# Mutating an antibody Fv against a DUF4258 protein

The target is a DUF4258 domain-containing protein from the Parcubacteria group.

Target sequence: MDNSDIKIEFTRHALRKLNHRNIKRRDAIITALNPENVVLENNKFCAYKKHGKFYLKVVFRKLGNVLIIIAVHLADKVK

Starting antibody Fv: VH: QVQLQQPGAELVKPGASVKLSCKASGYYFTNFLMNWVKQRPGQGLEWIGNIFPMDDDTNYNEKFKRKATLTVDTSSSTAYMQLSSLTSDDSAVYYCVRQELVTNNLDYWGQGTLVTVSA VL: DIVMTQAAPSVSVTPGESVSISCRSSKSLLDSDGNTLLYWFLQRPGQSPQLLIYRASNRYSGVPDRFSGSGSGTAFTLRISRVEAEDVGVYYCLQTLEDPLTFGAGTKLELK

Backbone model:
């Protein structure tokens, strides 16, 4: 199922983190949809994808056909 | 049904500007990049630029950045390209093209708008 | 800019036979995820281009299995077996590794 069937939303917290770090929303979306590594922690997905020298970590939840991006971080390595 | 609707033709005078529209339907408009591609009669394809409707992030081919301006209206699911200071070199068909973020697929194309620049 | 070269401006083929169309890039199209960002399109007379092959070798939805893509790095081939009249048109390759996105000049397929 492609992302034409999924509603993608960001929390206000995720948007503030993206803006402060100059990370594009599309890079966060790509990380959530096509990660290099993903782990499930406390009912949330933590997706990782290489981003320059660092990894982009995107924390999201799925709720039906809605994907909600909750947080975004830059990480030195995948956990 | 994914559709990208473009007007068939625009007749414009040299030196004027034109704003081309691309009305999207059948998918979440803000989830996909929208590209614009130029094709002169009987010639190949040239990428002008794209825009991400979710945040208006816009990327241009350097060749076109003083010629084209890309915008969107998310409330109407419509993408626009304004072409300025028109010359005969701008006479072409202009396509809007949806791009999927993960695959980079340019998977749905409008039917194109024929822009004719004549005195 | 990445230059995409389709050396043959046209190819002719007898209906029912096979043909190959070549495309070369001025640098490797392999991305950091291991994907080759090369795409093939067909533009039939009077129509918009349509996607045939994505990421060098994957058929897009609804594309007949007589179309196949191959290649890696800088050299790519579109193969069309059992060519039909509806396959007539201009074939373009596209790279999406870097902005600006760039197309090859096109190869026109004609029937003998």
């Amino acid at each position: 199922m492609d992302n034409s069937d999924i509603k993608i939303e960001f929390t206000r917290h995720a948007l503030r983190k993206l803006n402060h770090r100059n990370i594009k929303r599309r890079d966060a979306i790509i990380t959530a949809l096509n990660p290099e590594n993903v782990v499930l922690e406390n009912n949330k997905f933590c997706a990782y994808k290489k981003h320059g020298k660092f990894y982009l970590k995107v924390v999201f939840r799925k709720l039906g056909n809605v994907l909600i991006i909750i947080a975004v971080h830059l990480a030195d390595k995948v956990k | 049904q994914v559709q990208l609707q473009q007007p068939g033709a625009e007749l414009v005078k040299p030196g004027a500007s034109v704003k081309l529209s691309c009305k999207a339907s059948g998918y979440y408009f803000t989830n996909f990049l929208m590209n614009w591609v130029k094709q002169r009669p009987g010639q190949g394809l040239e990428w002008i630029g794209n825009i991400f409707p979710m945040d208006d992030d816009t990327n241009y081919n350097e060749k076109f950045k003083r010629k084209a301006t890309l915008t969107v209206d998310t409330s109407s699911s419509t993408a626009y390209m304004q072409l300025s200071s028109l010359t005969s070199d701008d006479s072409a068909v202009y396509y809007c093209v949806r791009q999927e973020l993960v695959t980079n697929n340019l998977d749905y194309w409008g039917q194109g708008t024929l822009v004719t620049v004549s005195a | 800019d990445i230059v995409m070269t389709q050396a043959a401006p046209s190819v002719s083929v007898t209906p029912g036979e096979s043909v190959s169309i070549s495309c070369r890039s001025s640098k490797s199209l392999l991305d950091s995820d291991g994907n080759t960002l090369l795409y093939w399109f067909l533009q039939r007379p009077g129509q918009s281009p349509q996607l045939l092959i994505y990421r060098a070798s994957n058929r897009y939805s609804g594309v007949p299995d007589r179309f196949s893509g191959s290649g890696s790095g800088t050299a790519f081939t579109l193969r069309i077996s059992r060519v039909e009249a509806e396959d007539v048109g201009v074939y373009y390759c596209l790279q999406t590794l870097e902005d600006p996105l760039t197309f090859g000049a096109g190869t026109k397929l004609e029937l003998k």

Nothing here was measured in a binding experiment: all structures and outcomes are computed predictions.

## Trial 1: heavy-chain Phe52Tyr

Heavy-chain Phe52Tyr, in CDR-H2 (numbering runs sequentially along each chain), is predicted to be strongly deleterious. The original phenylalanine rests against target Arg25, Arg26 and Ile29. With tyrosine, the complex cannot be modelled with confidence, so there are no new contacts to interpret. Tyrosine adds only a hydroxyl, which suggests that the site lacks either room or a partner for a polar group. The starting design remains the running best.

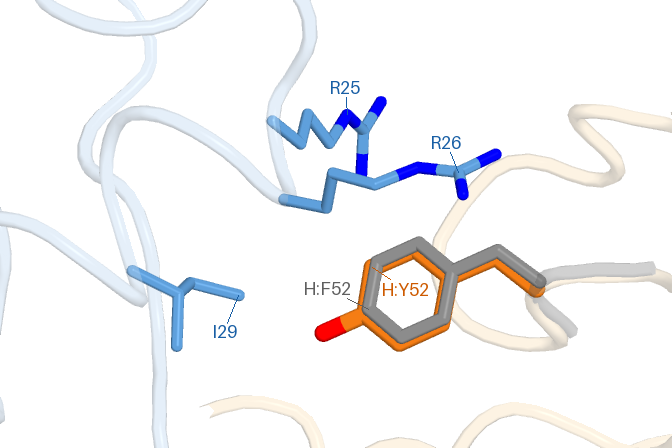
Heavy-chain Phe52Tyr beside target Arg25, Arg26 and Ile29, with the old side chain in gray, the new one in orange and target residues in blue. The close-ups each come from a single predicted structure, whose polar contacts are dashed; the description keeps to bonds found in a majority of the models.

## Trial 2: heavy-chain Tyr28Lys

In CDR-H1, heavy-chain Tyr28Lys is predicted to be neutral. Tyrosine lies along the target from Ser4 to Lys7. Lysine still touches Ile6 and Lys7, and its backbone hydrogen-bonds to that of Ser4.

Elsewhere, heavy-chain Asn59 and Glu100 gain hydrogen bonds to target Lys24 and Asn3, respectively, while heavy-chain Asn31 loses target Ile8 and heavy-chain Leu101 loses target Arg26. Gains and losses may cancel, with lysine's long hydrocarbon stem partly standing in for the ring. Tyr28 stays.

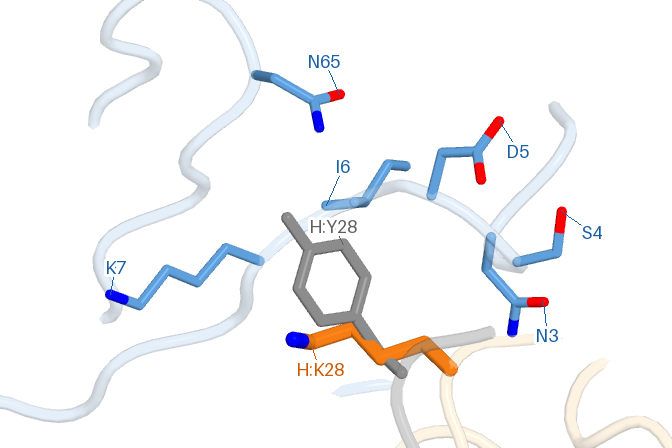
Heavy-chain Tyr28Lys with target residues Asn3 through Lys7 and Asn65.

## Trial 3: heavy-chain Asp57Arg

Reversing a CDR-H2 charge with heavy-chain Asp57Arg is predicted to be harmless, though no improvement. Aspartate forms a salt bridge with target Lys24. Arginine gives that up but still lies against the lysine, and heavy-chain Glu100 picks up a hydrogen bond to target Asn3. The salt bridge therefore seems dispensable in this design, perhaps because water weakens such charge pairs. The running best is unchanged.

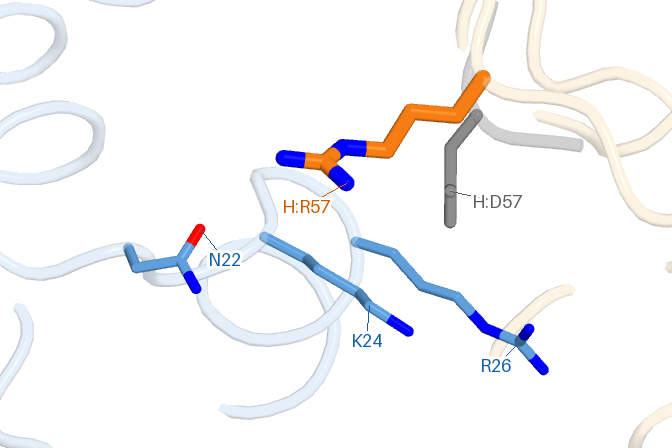
Heavy-chain Asp57Arg near target Asn22, Lys24 and Arg26.

## Trial 4: heavy-chain Asp57Glu

Heavy-chain Asp57Glu is expected to leave affinity about where it was. Glutamate, one methylene longer, keeps the packing and salt bridge with target Lys24 and also pairs with Arg26. Together with the arginine result, this suggests that charge pairing at position 57 contributes little overall. Asp57 is retained.

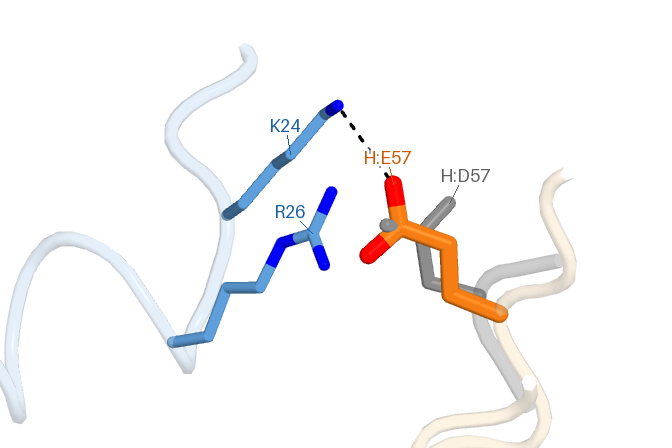
Heavy-chain Asp57Glu with target Lys24 and Arg26.

## Trial 5: heavy-chain Asp55Glu and Asp57Trp

Together, heavy-chain Asp55Glu and Asp57Trp underperform the running best in silico by a wide margin. Beforehand, Asp55 touches target Arg25 and Asp57 pairs with Lys24; afterwards, no reliable binding arrangement emerges. A bulky indole and a longer acid might crowd CDR-H2 against this basic patch, but neither mutation can be blamed individually. Both are discarded.

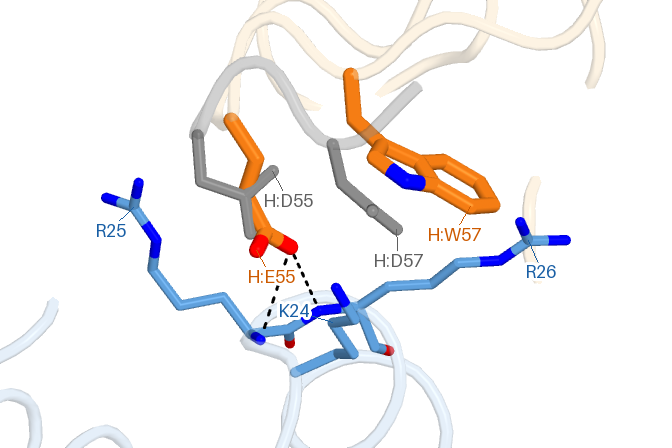
Heavy-chain Asp55Glu and Asp57Trp alongside target Lys24, Arg25 and Arg26.

## Trial 6: heavy-chain Asn31His

Heavy-chain Asn31His, in CDR-H1, is expected to enhance affinity. Asparagine hydrogen-bonds to the backbone of target Asn3 and Ile6 and touches Ile8. Histidine instead bonds to the backbone of Ile8 and packs against both Lys7 and Ile8, while neighbouring heavy-chain Phe32 loses contact with target Asn3.

The interaction has thus moved further along a target strand. An imidazole offers both hydrogen bonding and a flat packing surface, a combination that plausibly suits this strand better than a small amide. His31 joins the running best.

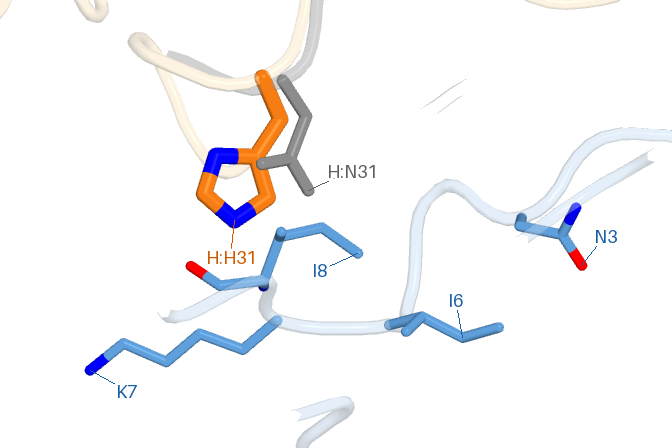
Heavy-chain Asn31His with target Asn3, Ile6, Lys7 and Ile8.

## Trial 7: heavy-chain Leu33Pro and light-chain Asp33Glu

The pairing of heavy-chain Leu33Pro with light-chain Asp33Glu is predicted to be beneficial. Heavy-chain position 33, in CDR-H1, only grazes target Arg26 with either side chain. In CDR-L1, glutamate keeps aspartate's salt bridge to target Lys49, as well as its proximity to the like-charged Glu36. Elsewhere, heavy-chain Glu100 gains a hydrogen bond to target Asn3, and heavy-chain Met54 loses target Phe10.

These contacts do not readily explain the gain. Proline may stiffen its loop, or the longer acid may meet Lys49 more comfortably, but the trial cannot separate them. Both are carried forward.

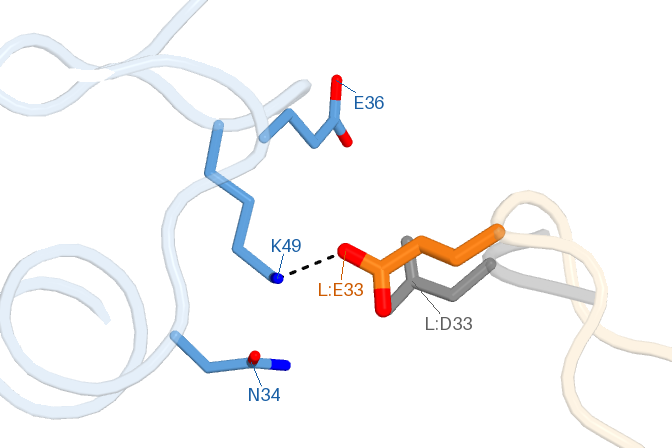
Light-chain Asp33Glu near target Asn34, Glu36 and Lys49.

## Trial 8: light-chain Asp99His

With light-chain Asp99His, in CDR-L3, the design outperforms the running best in silico. Neither residue makes lasting contact with the target, so contacts offer no explanation. An indirect effect on loop shape or overall charge is conceivable. His99 becomes part of the running best.

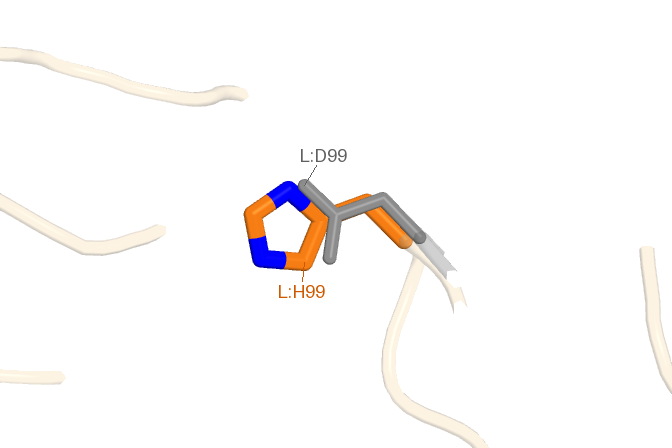
Light-chain Asp99His, with no target residue close enough to be drawn.

## Trial 9: heavy-chain Phe52His

Heavy-chain Phe52His is expected to reduce affinity sharply. In the running best, phenylalanine packs against target Arg26. Histidine keeps that contact and adds a hydrogen bond to the same arginine, while heavy-chain Met54 regains target Phe10 and forms a backbone hydrogen bond with Arg25.

The added contacts do not account for the outcome. However, tyrosine and histidine both put polar atoms on this ring and both fare badly, so the site probably prefers a nonpolar one. Phe52 stays.

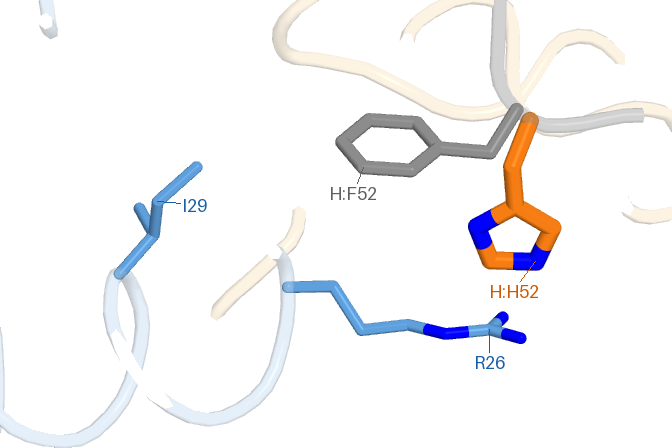
Heavy-chain Phe52His beside target Arg26 and Ile29.

## Trial 10: heavy-chain Leu101Gln

In CDR-H3, heavy-chain Leu101Gln is predicted to be harmful. Leucine sits against Arg26 and Ile29 on a target helix, whereas glutamine leaves both and touches Leu33. Heavy-chain Tyr28, Pro33 and Phe52 gain packing with target Asp5, Arg26 and Ile29, respectively, without making up the difference. A polar amide is probably a poor cover for this largely hydrophobic helix face. The mutation is dropped.

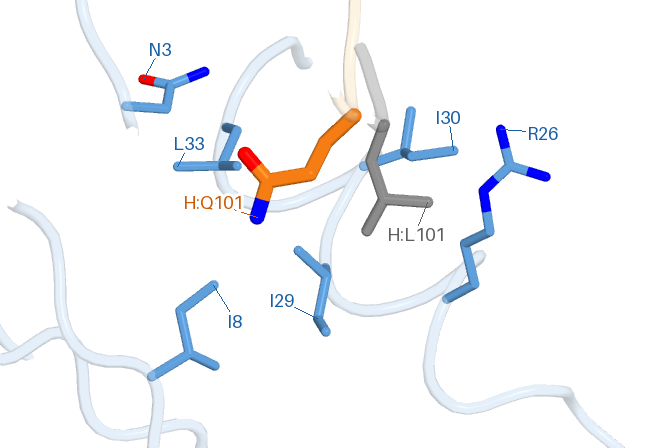
Heavy-chain Leu101Gln with nearby target residues, including Arg26, Ile29, Ile30 and Leu33.

## Trial 11: heavy-chain Asp57Ser and Val102Leu

A large loss of affinity is predicted when heavy-chain Asp57Ser is combined with Val102Leu. Serine trades the salt bridge to target Lys24 for a hydrogen bond to Arg26. Leucine keeps valine's contacts with target Leu33 and Asn34 and also reaches Ile30, while heavy-chain Tyr28 gains contact with target Asp5.

The lost salt bridge is an incomplete explanation, since Asp57Arg gave it up harmlessly in an earlier design. Serine may be too short, or leucine may strain the fit of CDR-H3; the cause is unresolved. Neither is kept.

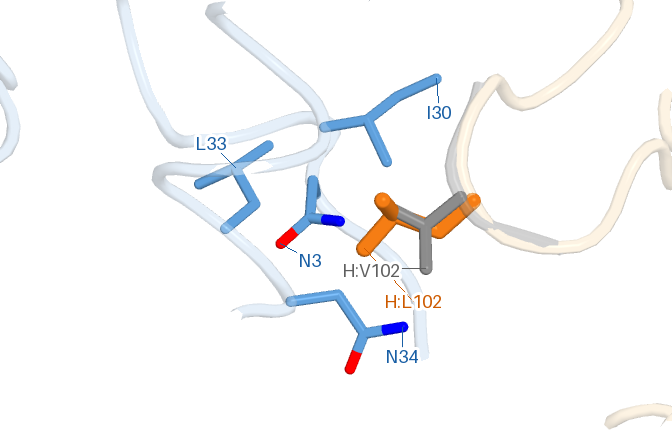
Heavy-chain Val102Leu with target Asn3, Ile30, Leu33 and Asn34.

## Trial 12: heavy-chain Met54Trp

Heavy-chain Met54Trp, in CDR-H2, underperforms in silico. Methionine lies against target Arg25 and Ile29. Tryptophan retains these, extends to Ile8 and Phe10, and adds a backbone hydrogen bond with Arg25. The broader contact does not explain the decline, though a rigid indole may fit this hydrophobic patch less easily than flexible methionine. The running best keeps Met54.

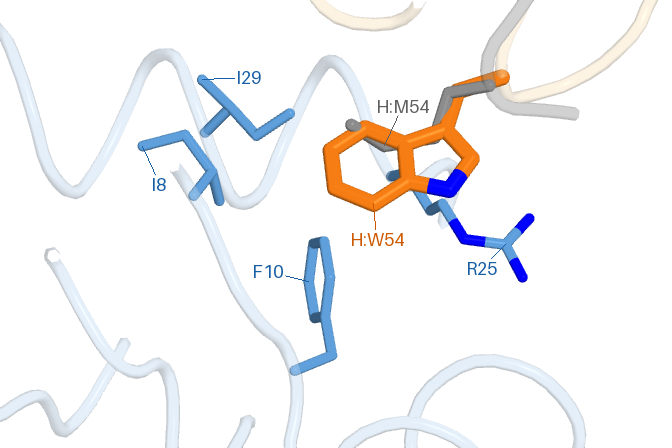
Heavy-chain Met54Trp among target Ile8, Phe10, Arg25 and Ile29.

## Trial 13: heavy-chain Leu101Lys

Heavy-chain Leu101Lys is predicted to be highly deleterious. Lysine preserves leucine's contact with target Ile29 and reaches Leu33, but loses Arg26. Like glutamine, it brings a polar tip to a hydrophobic surface. The cost of burying a charge, especially near an arginine, could explain why it fares worse still. Leu101 remains.

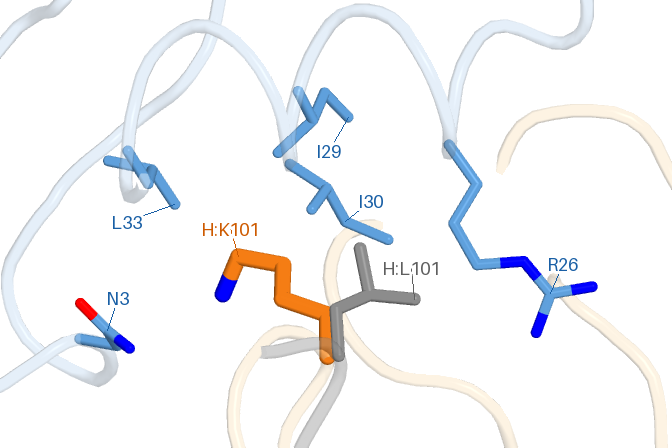
Heavy-chain Leu101Lys with target Asn3, Arg26, Ile29, Ile30 and Leu33.

## Trial 14: heavy-chain Tyr28Thr and His31Asn

Heavy-chain Tyr28Thr, together with the reversion His31Asn, is expected to reduce affinity greatly. In the running best, Tyr28 packs against target Ile6 and Lys7 and hydrogen-bonds to Asn65. Threonine replaces all this with hydrogen bonds to the Ser4 backbone. Asn31 returns to the backbone of target Asn3 and Ile6, abandoning Lys7 and Ile8. Heavy-chain Phe32, Phe52 and Asp55 regain contact with target Asn3, Ile29 and Arg25, respectively.

CDR-H1 has given up its packing along the strand, a likely source of the loss. Trial 6 suggests that the reversion contributes, but threonine's share is unknown. Both mutations are set aside.

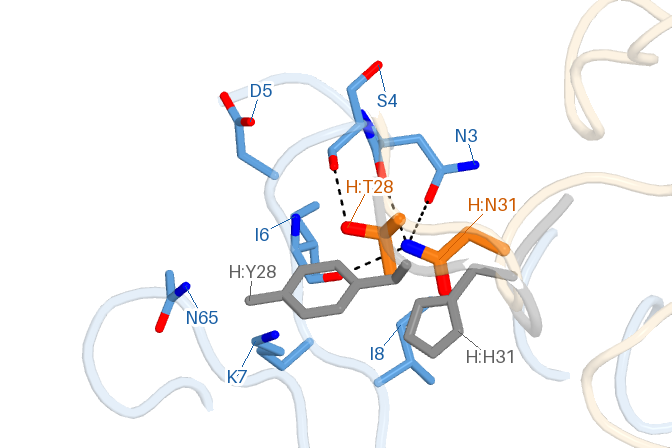
Heavy-chain Tyr28Thr and His31Asn with target Asn3 through Ile8 and Asn65.

## Trial 15: heavy-chain Val102Ser

The prediction for heavy-chain Val102Ser is a harmful effect. Valine rests on target Leu33 and Asn34 at the end of the helix. Serine leaves them and hydrogen-bonds to Asn3, while heavy-chain Tyr28 gains contact with target Asp5. The new polar interaction apparently does not repay the lost nonpolar packing, and Val102 is kept.

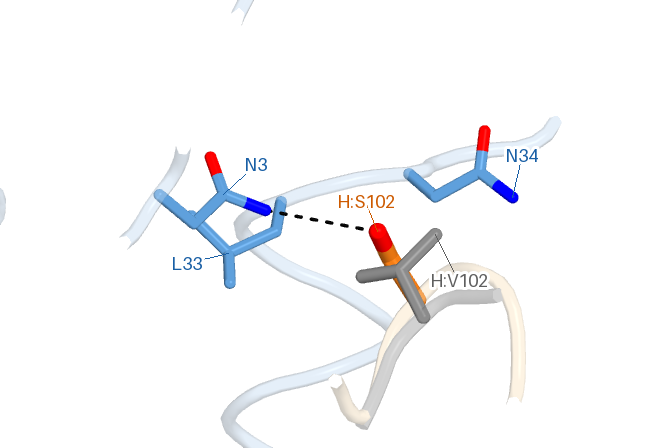
Heavy-chain Val102Ser near target Asn3, Leu33 and Asn34.

## Trial 16: heavy-chain Phe32Ser

Heavy-chain Phe32Ser, in CDR-H1, is predicted to be deleterious. Phenylalanine packs against target Ser4, whereas the much smaller serine makes no persistent target contact. Removing the ring probably leaves a gap and may also deprive the loop of support. Phe32 stays.

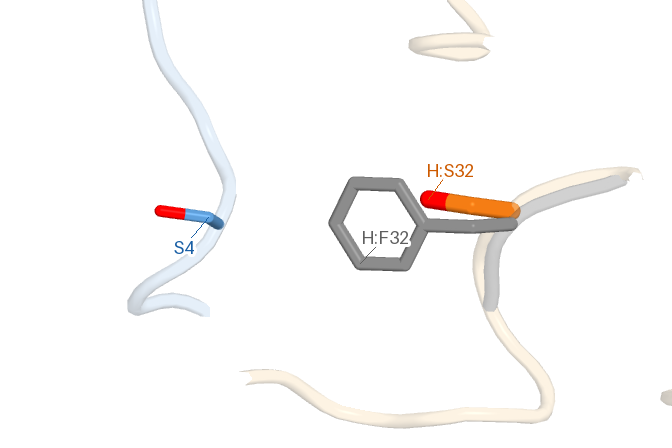
Heavy-chain Phe32Ser beside target Ser4.

## The final design

The overall best is the design from trial 8, carrying heavy-chain Asn31His and Leu33Pro with light-chain Asp33Glu and Asp99His. It far outperforms the starting design in silico, and its interface is modelled with confidence.

Final sequence: VH: QVQLQQPGAELVKPGASVKLSCKASGYYFTHFPMNWVKQRPGQGLEWIGNIFPMDDDTNYNEKFKRKATLTVDTSSSTAYMQLSSLTSDDSAVYYCVRQELVTNNLDYWGQGTLVTVSA VL: DIVMTQAAPSVSVTPGESVSISCRSSKSLLDSEGNTLLYWFLQRPGQSPQLLIYRASNRYSGVPDRFSGSGSGTAFTLRISRVEAEDVGVYYCLQTLEHPLTFGAGTKLELK

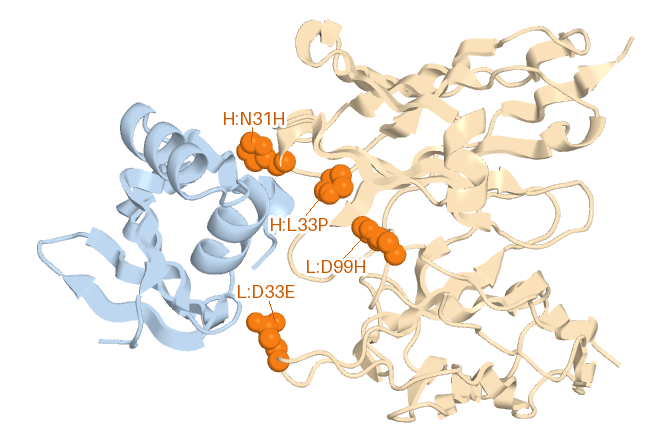
The whole final complex, with the target in pale blue, the binder in pale orange and side chains that differ from the start as orange spheres.

## What this target wants from a binder

Along the target's N-terminal stretch, from Ser4 to Ile8, the predictions favor side chains with substantial packing surface. Heavy-chain His31 combines packing with a hydrogen bond to the strand backbone, and heavy-chain Phe32 covers Ser4. Heavy-chain Tyr28 lies along the strand, although lysine serves about as well in the starting design.

On the target helix and adjoining loop, from Arg25 to Asn34, they favor nonpolar residues: heavy-chain Phe52, Met54, Leu101 and Val102. Avoid polar replacements at 52, 101 and 102, tryptophan at 54, and shrinking position 32 to serine.

The charged contacts appear more adaptable. Opposite target Lys24, heavy-chain position 57 accepts aspartate, glutamate or arginine, while tryptophan and serine appear only in unfavorable pairs. An acid at light-chain position 33 pairs with target Lys49. The predictions favor glutamate there together with heavy-chain Pro33, and histidine at light-chain position 99, for reasons the contacts leave open. Overall, they reward packing of the right size and polarity more consistently than extra hydrogen bonds or salt bridges.